Side-chain substitutions in a minibinder against dihydroorotase

The starting design was a 94-residue minibinder that lay with its first and third helices against dihydroorotase from Flavobacteriaceae. All structures and effects described here were computed, and none was confirmed by experiment.

Target sequence: MVKYVIALLFSVSTLQAQSTVDQQSTIEIGDTYKIGNPENNKYKHINFPRANFIIKRGGIANFNAIPGNLVEITAVKEKADGTTEVKLKRKDGKRFFGSHKVIEADIYAAVNSGELQAK

Starting binder sequence: SNYLYRQMRALEVQIDAAIAEFFRLADGDPTEAQVKRVYDRARVLYRQARALRAQADPDSVVYGQIEDLVLDAKEAIEVLEEDMEEAREAAANQ

This is the structural model for those sequences.
């Protein structure tokens, strides 16, 4: 009786790990994400334009306006280092900060950090 | 040196002009050819900025200023490549 309980608990833990991996492995073109808030007020896993580049248009690099925007995956690439890079466009068709139609992100790190939120 | 600083400032003017032209094109629906003209200029400026960086002492202030120009030109090239691809696709869907 106790042996079956121990095996069940081990199996549940294994299933949760497998489910997390399986969900992360189902990244598809067309998937929608919402941009979340970064840790320490800096995005680490989304490659937004450099502030100096944005300022040259006479704009403000206002990262406080970015959370809540919806983005869509347009490409998926498995890199040699094992990371999954995605290309993202805004769902409203606008450029990020007036410059970039497409940005890149490390999708699993961005999701795990809360920088991107699956919708 | 004053020479590197003057060359850096001259290159900054040209890179900023190329980026400004990109932003003017970005407000409309530019053709691939219009975007490519700016792209080709940005690539030349990128190579020139890298060549100038190689002359500067890495610990100097002017090195950091040139590095910013290199990164700006590189970022302009990247966005112009995406815009050329989208302009090509838009034309094909006409």
């Amino acid at each position: 009786m106790v042996k079956y309980v121990i095996a069940l608990l081990f199996s549940v833990s294994t299933l949760q790990a497998q489910s997390t991996v399986d969900q992360q492995s189902t990244i598809e073109i067309g998937d929608t994400y919402k941009i979340g808030n970064p840790e320490n007020n800096k995005y680490k896993h989304i490659n937004f334009p450099r502030a100096n580049f944005i300022i040259k248009r006479g704009g403000i690099a206002n990262f406080n306006a970015i959370p809540g925007n919806l983005v869509e995956i347009t490409a998926v690439k498995e890199k040699a280092d094992g990371t999954t890079e995605v290309k993202l466009k805004r769902k409203d068709g606008k450029r990020f900060f007036g410059s970039h139609k497409v940005i890149e992100a490390d999708i699993y790190a961005a999701v795990n950090s809360g920088e991107l939120q699956a919708k | 040196s004053n020479y590197l600083y003057r060359q850096m400032r001259a290159l900054e003017v040209q890179i900023d002009a190329a980026i400004a032209e990109f932003f003017r094109l970005a407000d409309g629906d530019p053709t691939e050819a219009q975007v490519k003209r700016v792209y080709d200029r940005a690539r030349v400026l990128y190579r020139q900025a890298r060549a100038l960086r190689a002359q500067a002492d890495p610990d100097s202030v002017v090195y950091g200023q040139i590095e910013d120009l290199v990164l700006d030109a590189k970022e302009a090239i990247e966005v112009l490549e995406e815009d050329m691809e989208e302009a090509r696709e838009a034309a094909a869907n006409q």

The site centred on a target helix bearing F53, K56 and R57, an aromatic ring beside positive charges. From binder helix 1, I19 rested on target F53 and K56, while D16 and D27 formed salt bridges with target K56 and R57, respectively. Binder F22 and F23 lay against S99 in a target loop. From helix 3, L71, D72 and E75 gathered around R50 in another target loop, A76 touched target F53, and V79 met target H100. Farther along, binder E82, D83 and E86 paired with target K87, R95 and K101.

Round 1. The substitution E75K in binder helix 3 was predicted to impair binding severely. The glutamate had lain against target P49, R50, F53 and H100, holding R50 through both a salt bridge and a hydrogen bond to its backbone. Lysine cannot accept such a bond and would probably repel the arginine, although the variant could not be placed reliably on the target. The starting design remained the current lead.

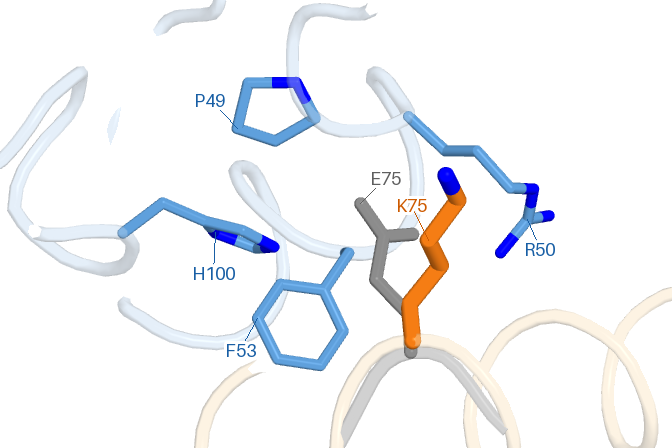
E75K, with the variant laid onto the earlier pose, showing the old side chain in gray, the new one in orange and target P49, R50, F53 and H100 in blue. Each close-up shows one of several predicted models, with close polar atoms joined by dashes; the text goes by what most predictions agree on, which may be fewer bonds.

Round 2. A76L, at the next binder position, gave a predicted gain. Both side chains touched target F53, and leucine offers an aromatic ring more nonpolar surface. Other contacts changed too: binder D16 and D68 gained hydrogen bonds to target N52 and R50, while binder D72 and E75 lost salt bridges to target K56 and R50. The gain could therefore have come from local packing or from the wider adjustment. This variant became the current lead.

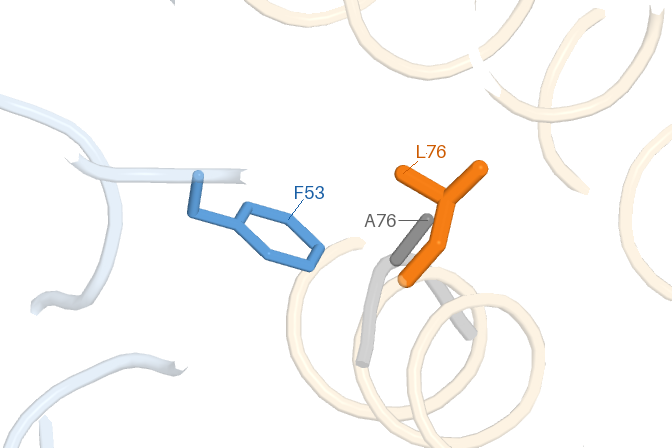
A76L beside target F53.

Round 3. With F22E in helix 1, the modelled interaction got stronger. The phenylalanine had rested on target S99, whereas the glutamate formed a salt bridge with target R57, plausibly a better match for this basic surface. The binder also shifted, restoring the salt bridges lost in round 2 and bringing its V79 against target F53. F22E was carried forward with A76L.

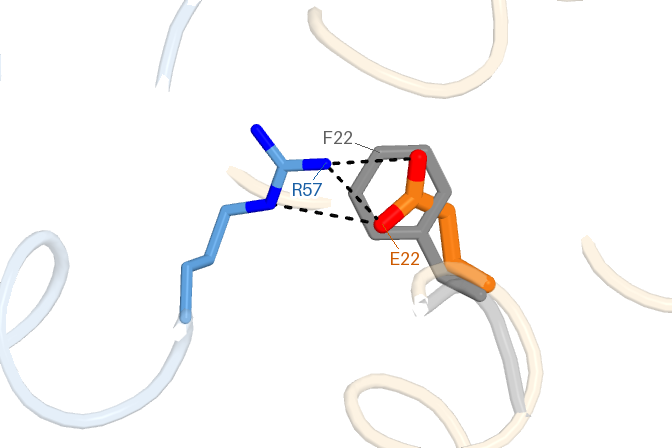
F22E near target R57, with the old binder laid onto the new pose.

Round 4. Predicted affinity decreased sharply with E75A. Alanine still touched target F53, but the backbone hydrogen bond, salt bridge and packing with target R50 all disappeared. Because no positive charge was introduced, the result suggested that losing the glutamate's contacts was costly even without repulsion from the arginine. The current lead kept E75.

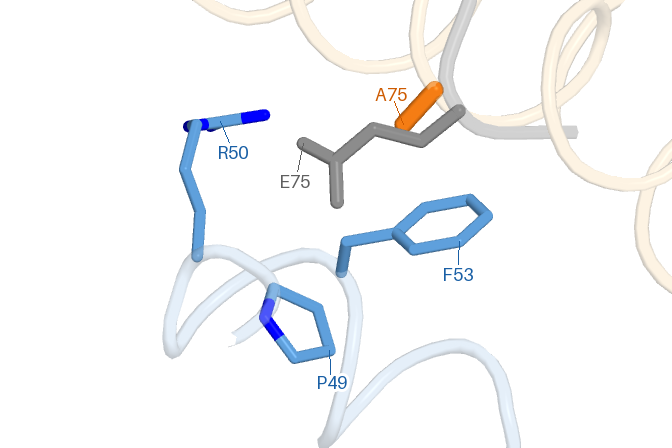
E75A with target P49, R50 and F53.

Round 5. E82Q, farther along helix 3, left predicted binding about the same. Glutamine, similar to glutamate in size but uncharged, preserved the contact with target V102 and gave up the salt bridge to target K87. That charge pair apparently contributed little on balance, and the substitution was not retained.

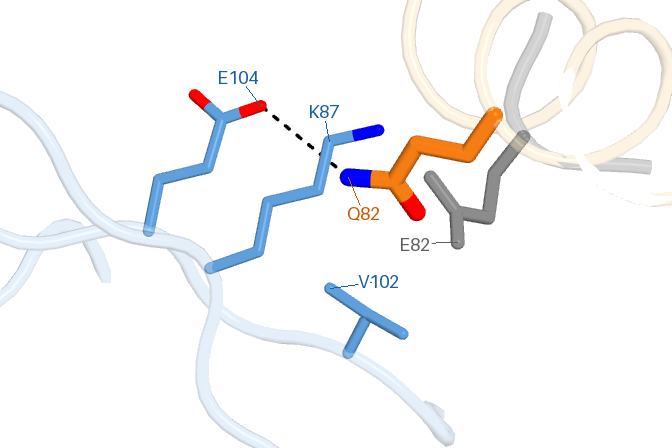
E82Q among target K87, V102 and E104.

Round 6. In helix 1, E12Q made no appreciable difference to the modelled interaction. The glutamate had only grazed target K56, and the glutamine found no consistent partner, as might be expected at the rim of an interface. The current lead was unchanged.

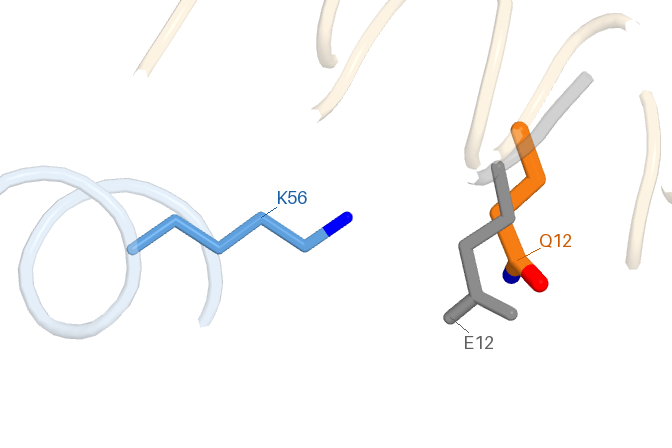
E12Q and target K56.

Round 7. Predicted affinity held steady with E85Q. The binder's E85 had formed a salt bridge with K87 on a target strand, and glutamine made no lasting contact in its place. Binder E82 also paired with that lysine, so either acid may have been able to cover for the other. E85 was kept.

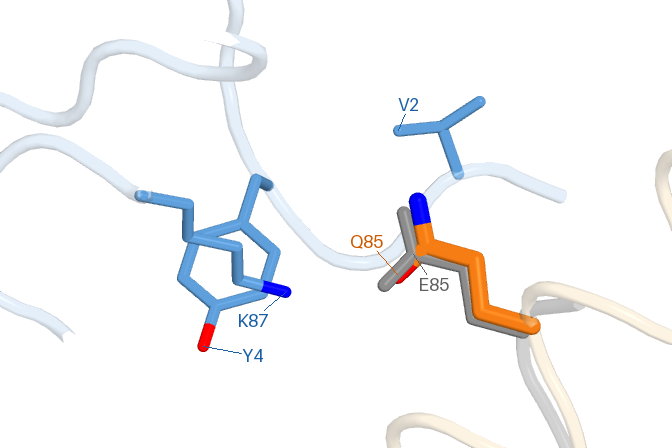
E85Q with target V2, Y4 and K87.

Round 8. I19F in helix 1 produced a large predicted loss. Isoleucine had fitted against F53 and K56 on the target helix. Phenylalanine is also hydrophobic, but its larger, rigid ring may not have fitted the same space. The variant had no dependable binding arrangement in which to check this, and it was set aside.

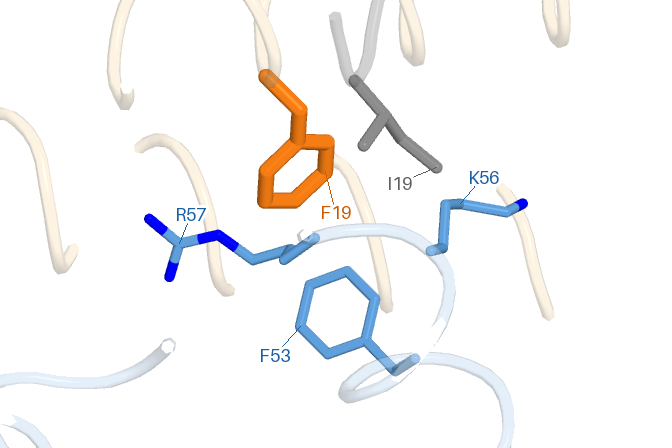
I19F with target F53, K56 and R57.

Round 9. The modelled interaction got much weaker with E75L. Leucine supplies nonpolar bulk but has no carboxylate to reproduce the glutamate's hydrogen bond and salt bridge with target R50. The variant's position on the target was uncertain, so the loss of these bonds was only a likely explanation. The current lead stood.

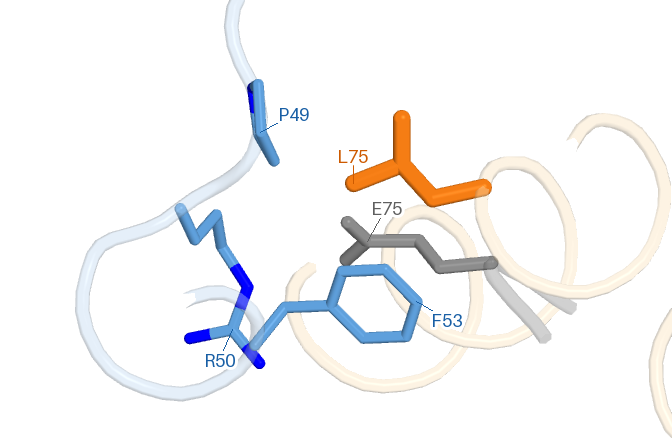
E75L shown with target P49, R50 and F53.

Round 10. L76G was predicted to leave binding essentially unchanged. Leucine had packed against target F53, which glycine scarcely reached. The contacts did not explain why removing the side chain cost so little, particularly as glycine tends to destabilize helices. This cautioned against attributing the gain in round 2 to leucine packing alone. L76 stayed in the current lead.

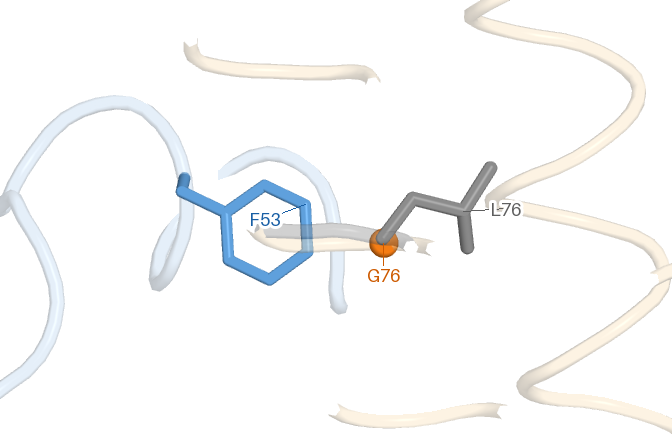
L76G beside target F53.

Round 11. E75Y decreased predicted affinity. Tyrosine lay against target P49, R50 and F53 but made neither of the glutamate's polar bonds to R50. The binder shifted, and its D72 lost the salt bridge to target K56. The ring's packing may have compensated in part, since the loss was smaller than with lysine, alanine or leucine. Glutamate was again retained.

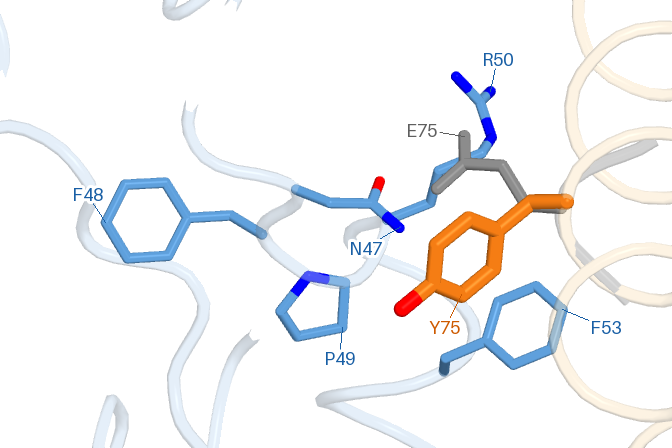
E75Y with target N47, F48, P49, R50 and F53, the old binder laid onto the new pose.

Round 12. V79L in helix 3 was predicted to improve binding greatly. In the current lead, valine had touched target F53 and R57; leucine, longer by one carbon, kept both and also reached target H100. Binder I19, E22 and F23 each gained packing against target R57 as well. The larger side chain probably filled space between the target's helix and neighbouring loop, helping both binder helices close around the arginine. V79L joined F22E and A76L in the current lead.

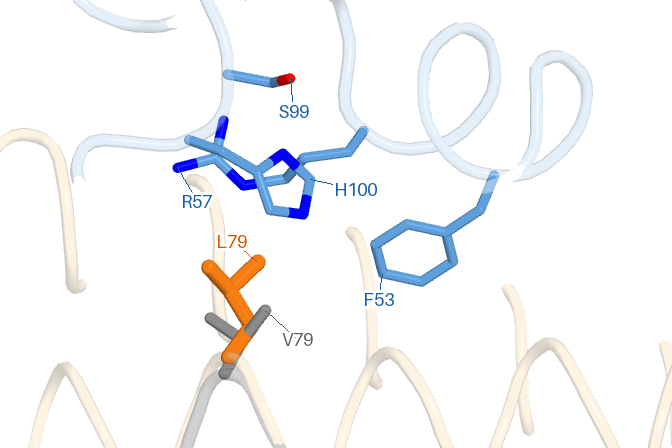
V79L among target F53, R57, S99 and H100.

Round 13. E82D brought neither a predicted gain nor a loss. The shorter aspartate kept the salt bridge with target K87 and the contact with target V102, though it no longer packed against the lysine. Both acids sat near the negative charge of target E104, which may have offset some of the attraction to K87. The substitution was not adopted.

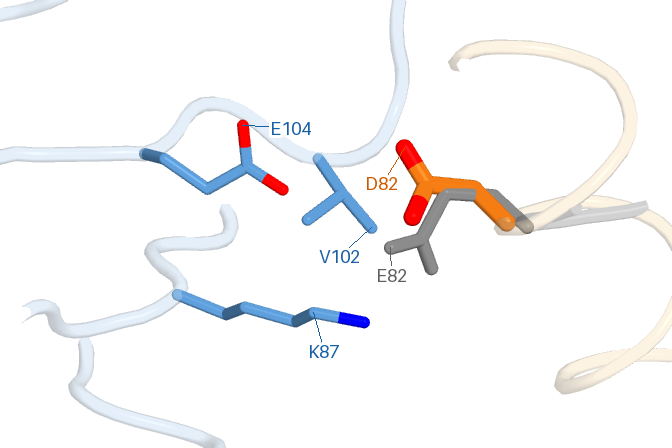
E82D with target K87, V102 and E104.

Round 14. D72W weakened the modelled interaction. The aspartate had formed salt bridges with both R50 and K56 of the target. Tryptophan exchanged these for packing against target N52, F53 and K56, while binder F23 and E75 lost contact with target G58 and P49, respectively. Even with a new salt bridge from binder D68 to target R50, the bulky ring seemed less suited than a small acid to a place between positive charges. D72 was kept.

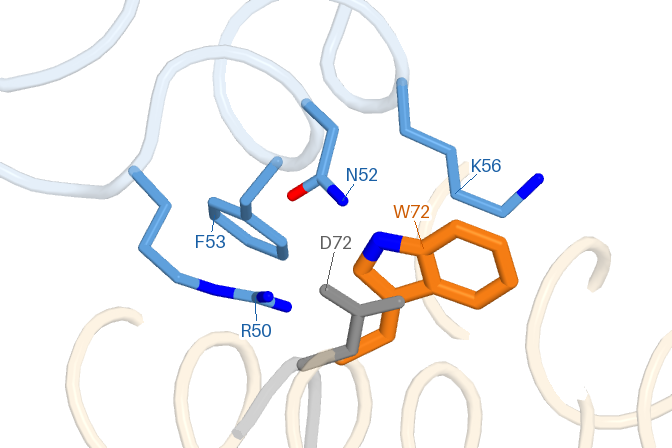
D72W among target R50, N52, F53 and K56.

Round 15. With L71D, predicted affinity stayed about level. Aspartate lay against target R50 as leucine had, but formed no salt bridge with it. Placing an acid near an arginine was apparently not enough without a geometry that let the charges pair. The current lead retained L71.

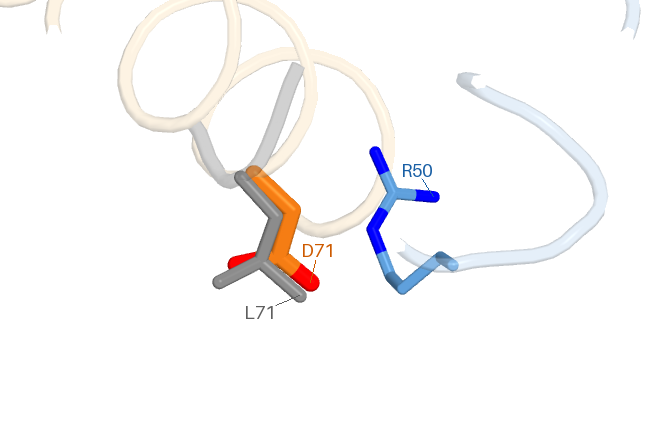
L71D beside target R50.

Round 16. E12A had a negligible effect on predicted binding. Shortening the side chain removed only a glancing contact with target K56. Together with round 6, this suggested that binder position 12 contributed little through either charge or length. The alanine was not carried forward.

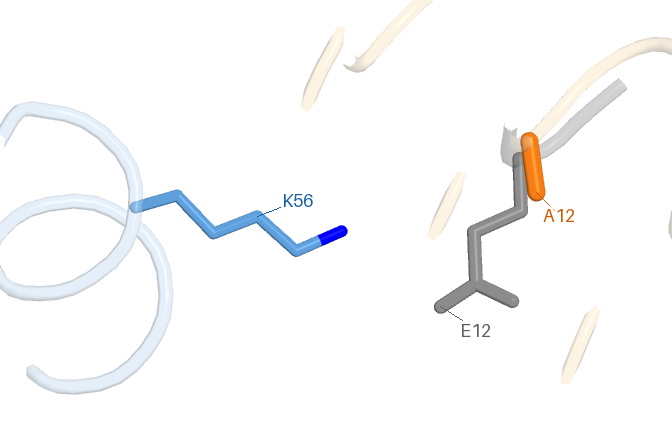
E12A and target K56.

Round 17. The modelled interaction was about as strong with E85D as without it. Aspartate maintained the salt bridge to target K87, whose flexible side chain could presumably accommodate either acid. The current lead was left as it was.

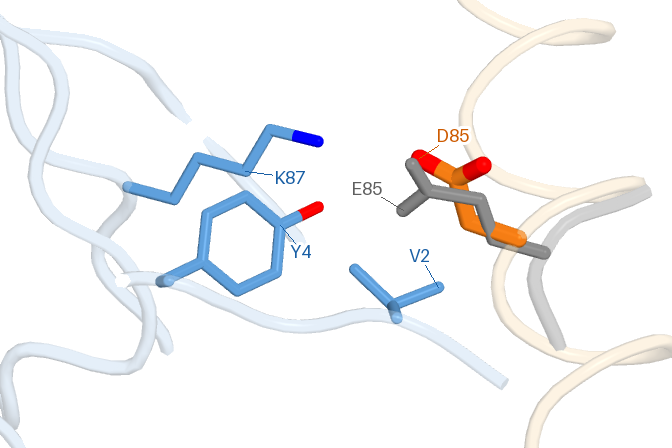
E85D with target V2, Y4 and K87.

The best design overall was the variant from round 12, carrying F22E, A76L and V79L. It was predicted to bind far better than the starting design, and its interface was modelled with confidence.

Final binder sequence: SNYLYRQMRALEVQIDAAIAEEFRLADGDPTEAQVKRVYDRARVLYRQARALRAQADPDSVVYGQIEDLVLDAKELIELLEEDMEEAREAAANQ

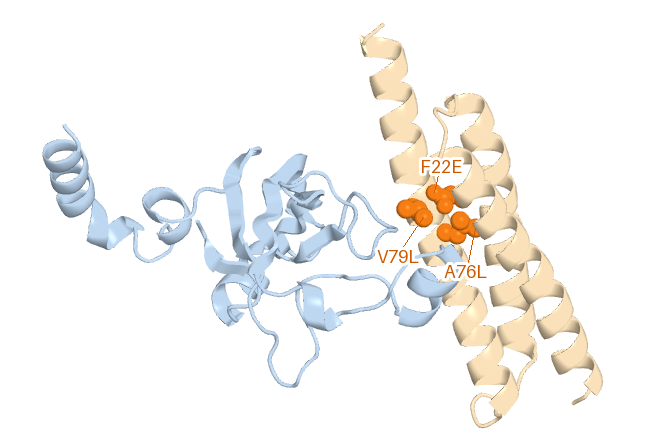
The whole final complex, with the target in pale blue, the binder in pale orange and the side chains changed by F22E, A76L and V79L as orange spheres.

Taken together, the predictions favored aliphatic side chains against target F53 and R57, flanked by acids matched to target R50, K56 and R57. The nonpolar centre was best served by isoleucine at binder position 19 and leucine at 79, the latter long enough to reach target H100. Leucine at binder position 76 gave a predicted gain when introduced, although glycine later did about as well. Among the binder's acids, the predictions favored E75 for engaging both the backbone and the charge of target R50, D72 for bridging target R50 and K56, and E22 for pairing with target R57.

The predictions argued against every replacement tried for binder E75, and against phenylalanine at position 19 or tryptophan at 72. Binder positions 12, 71, 82 and 85 tolerated the substitutions tested but offered no predicted gain.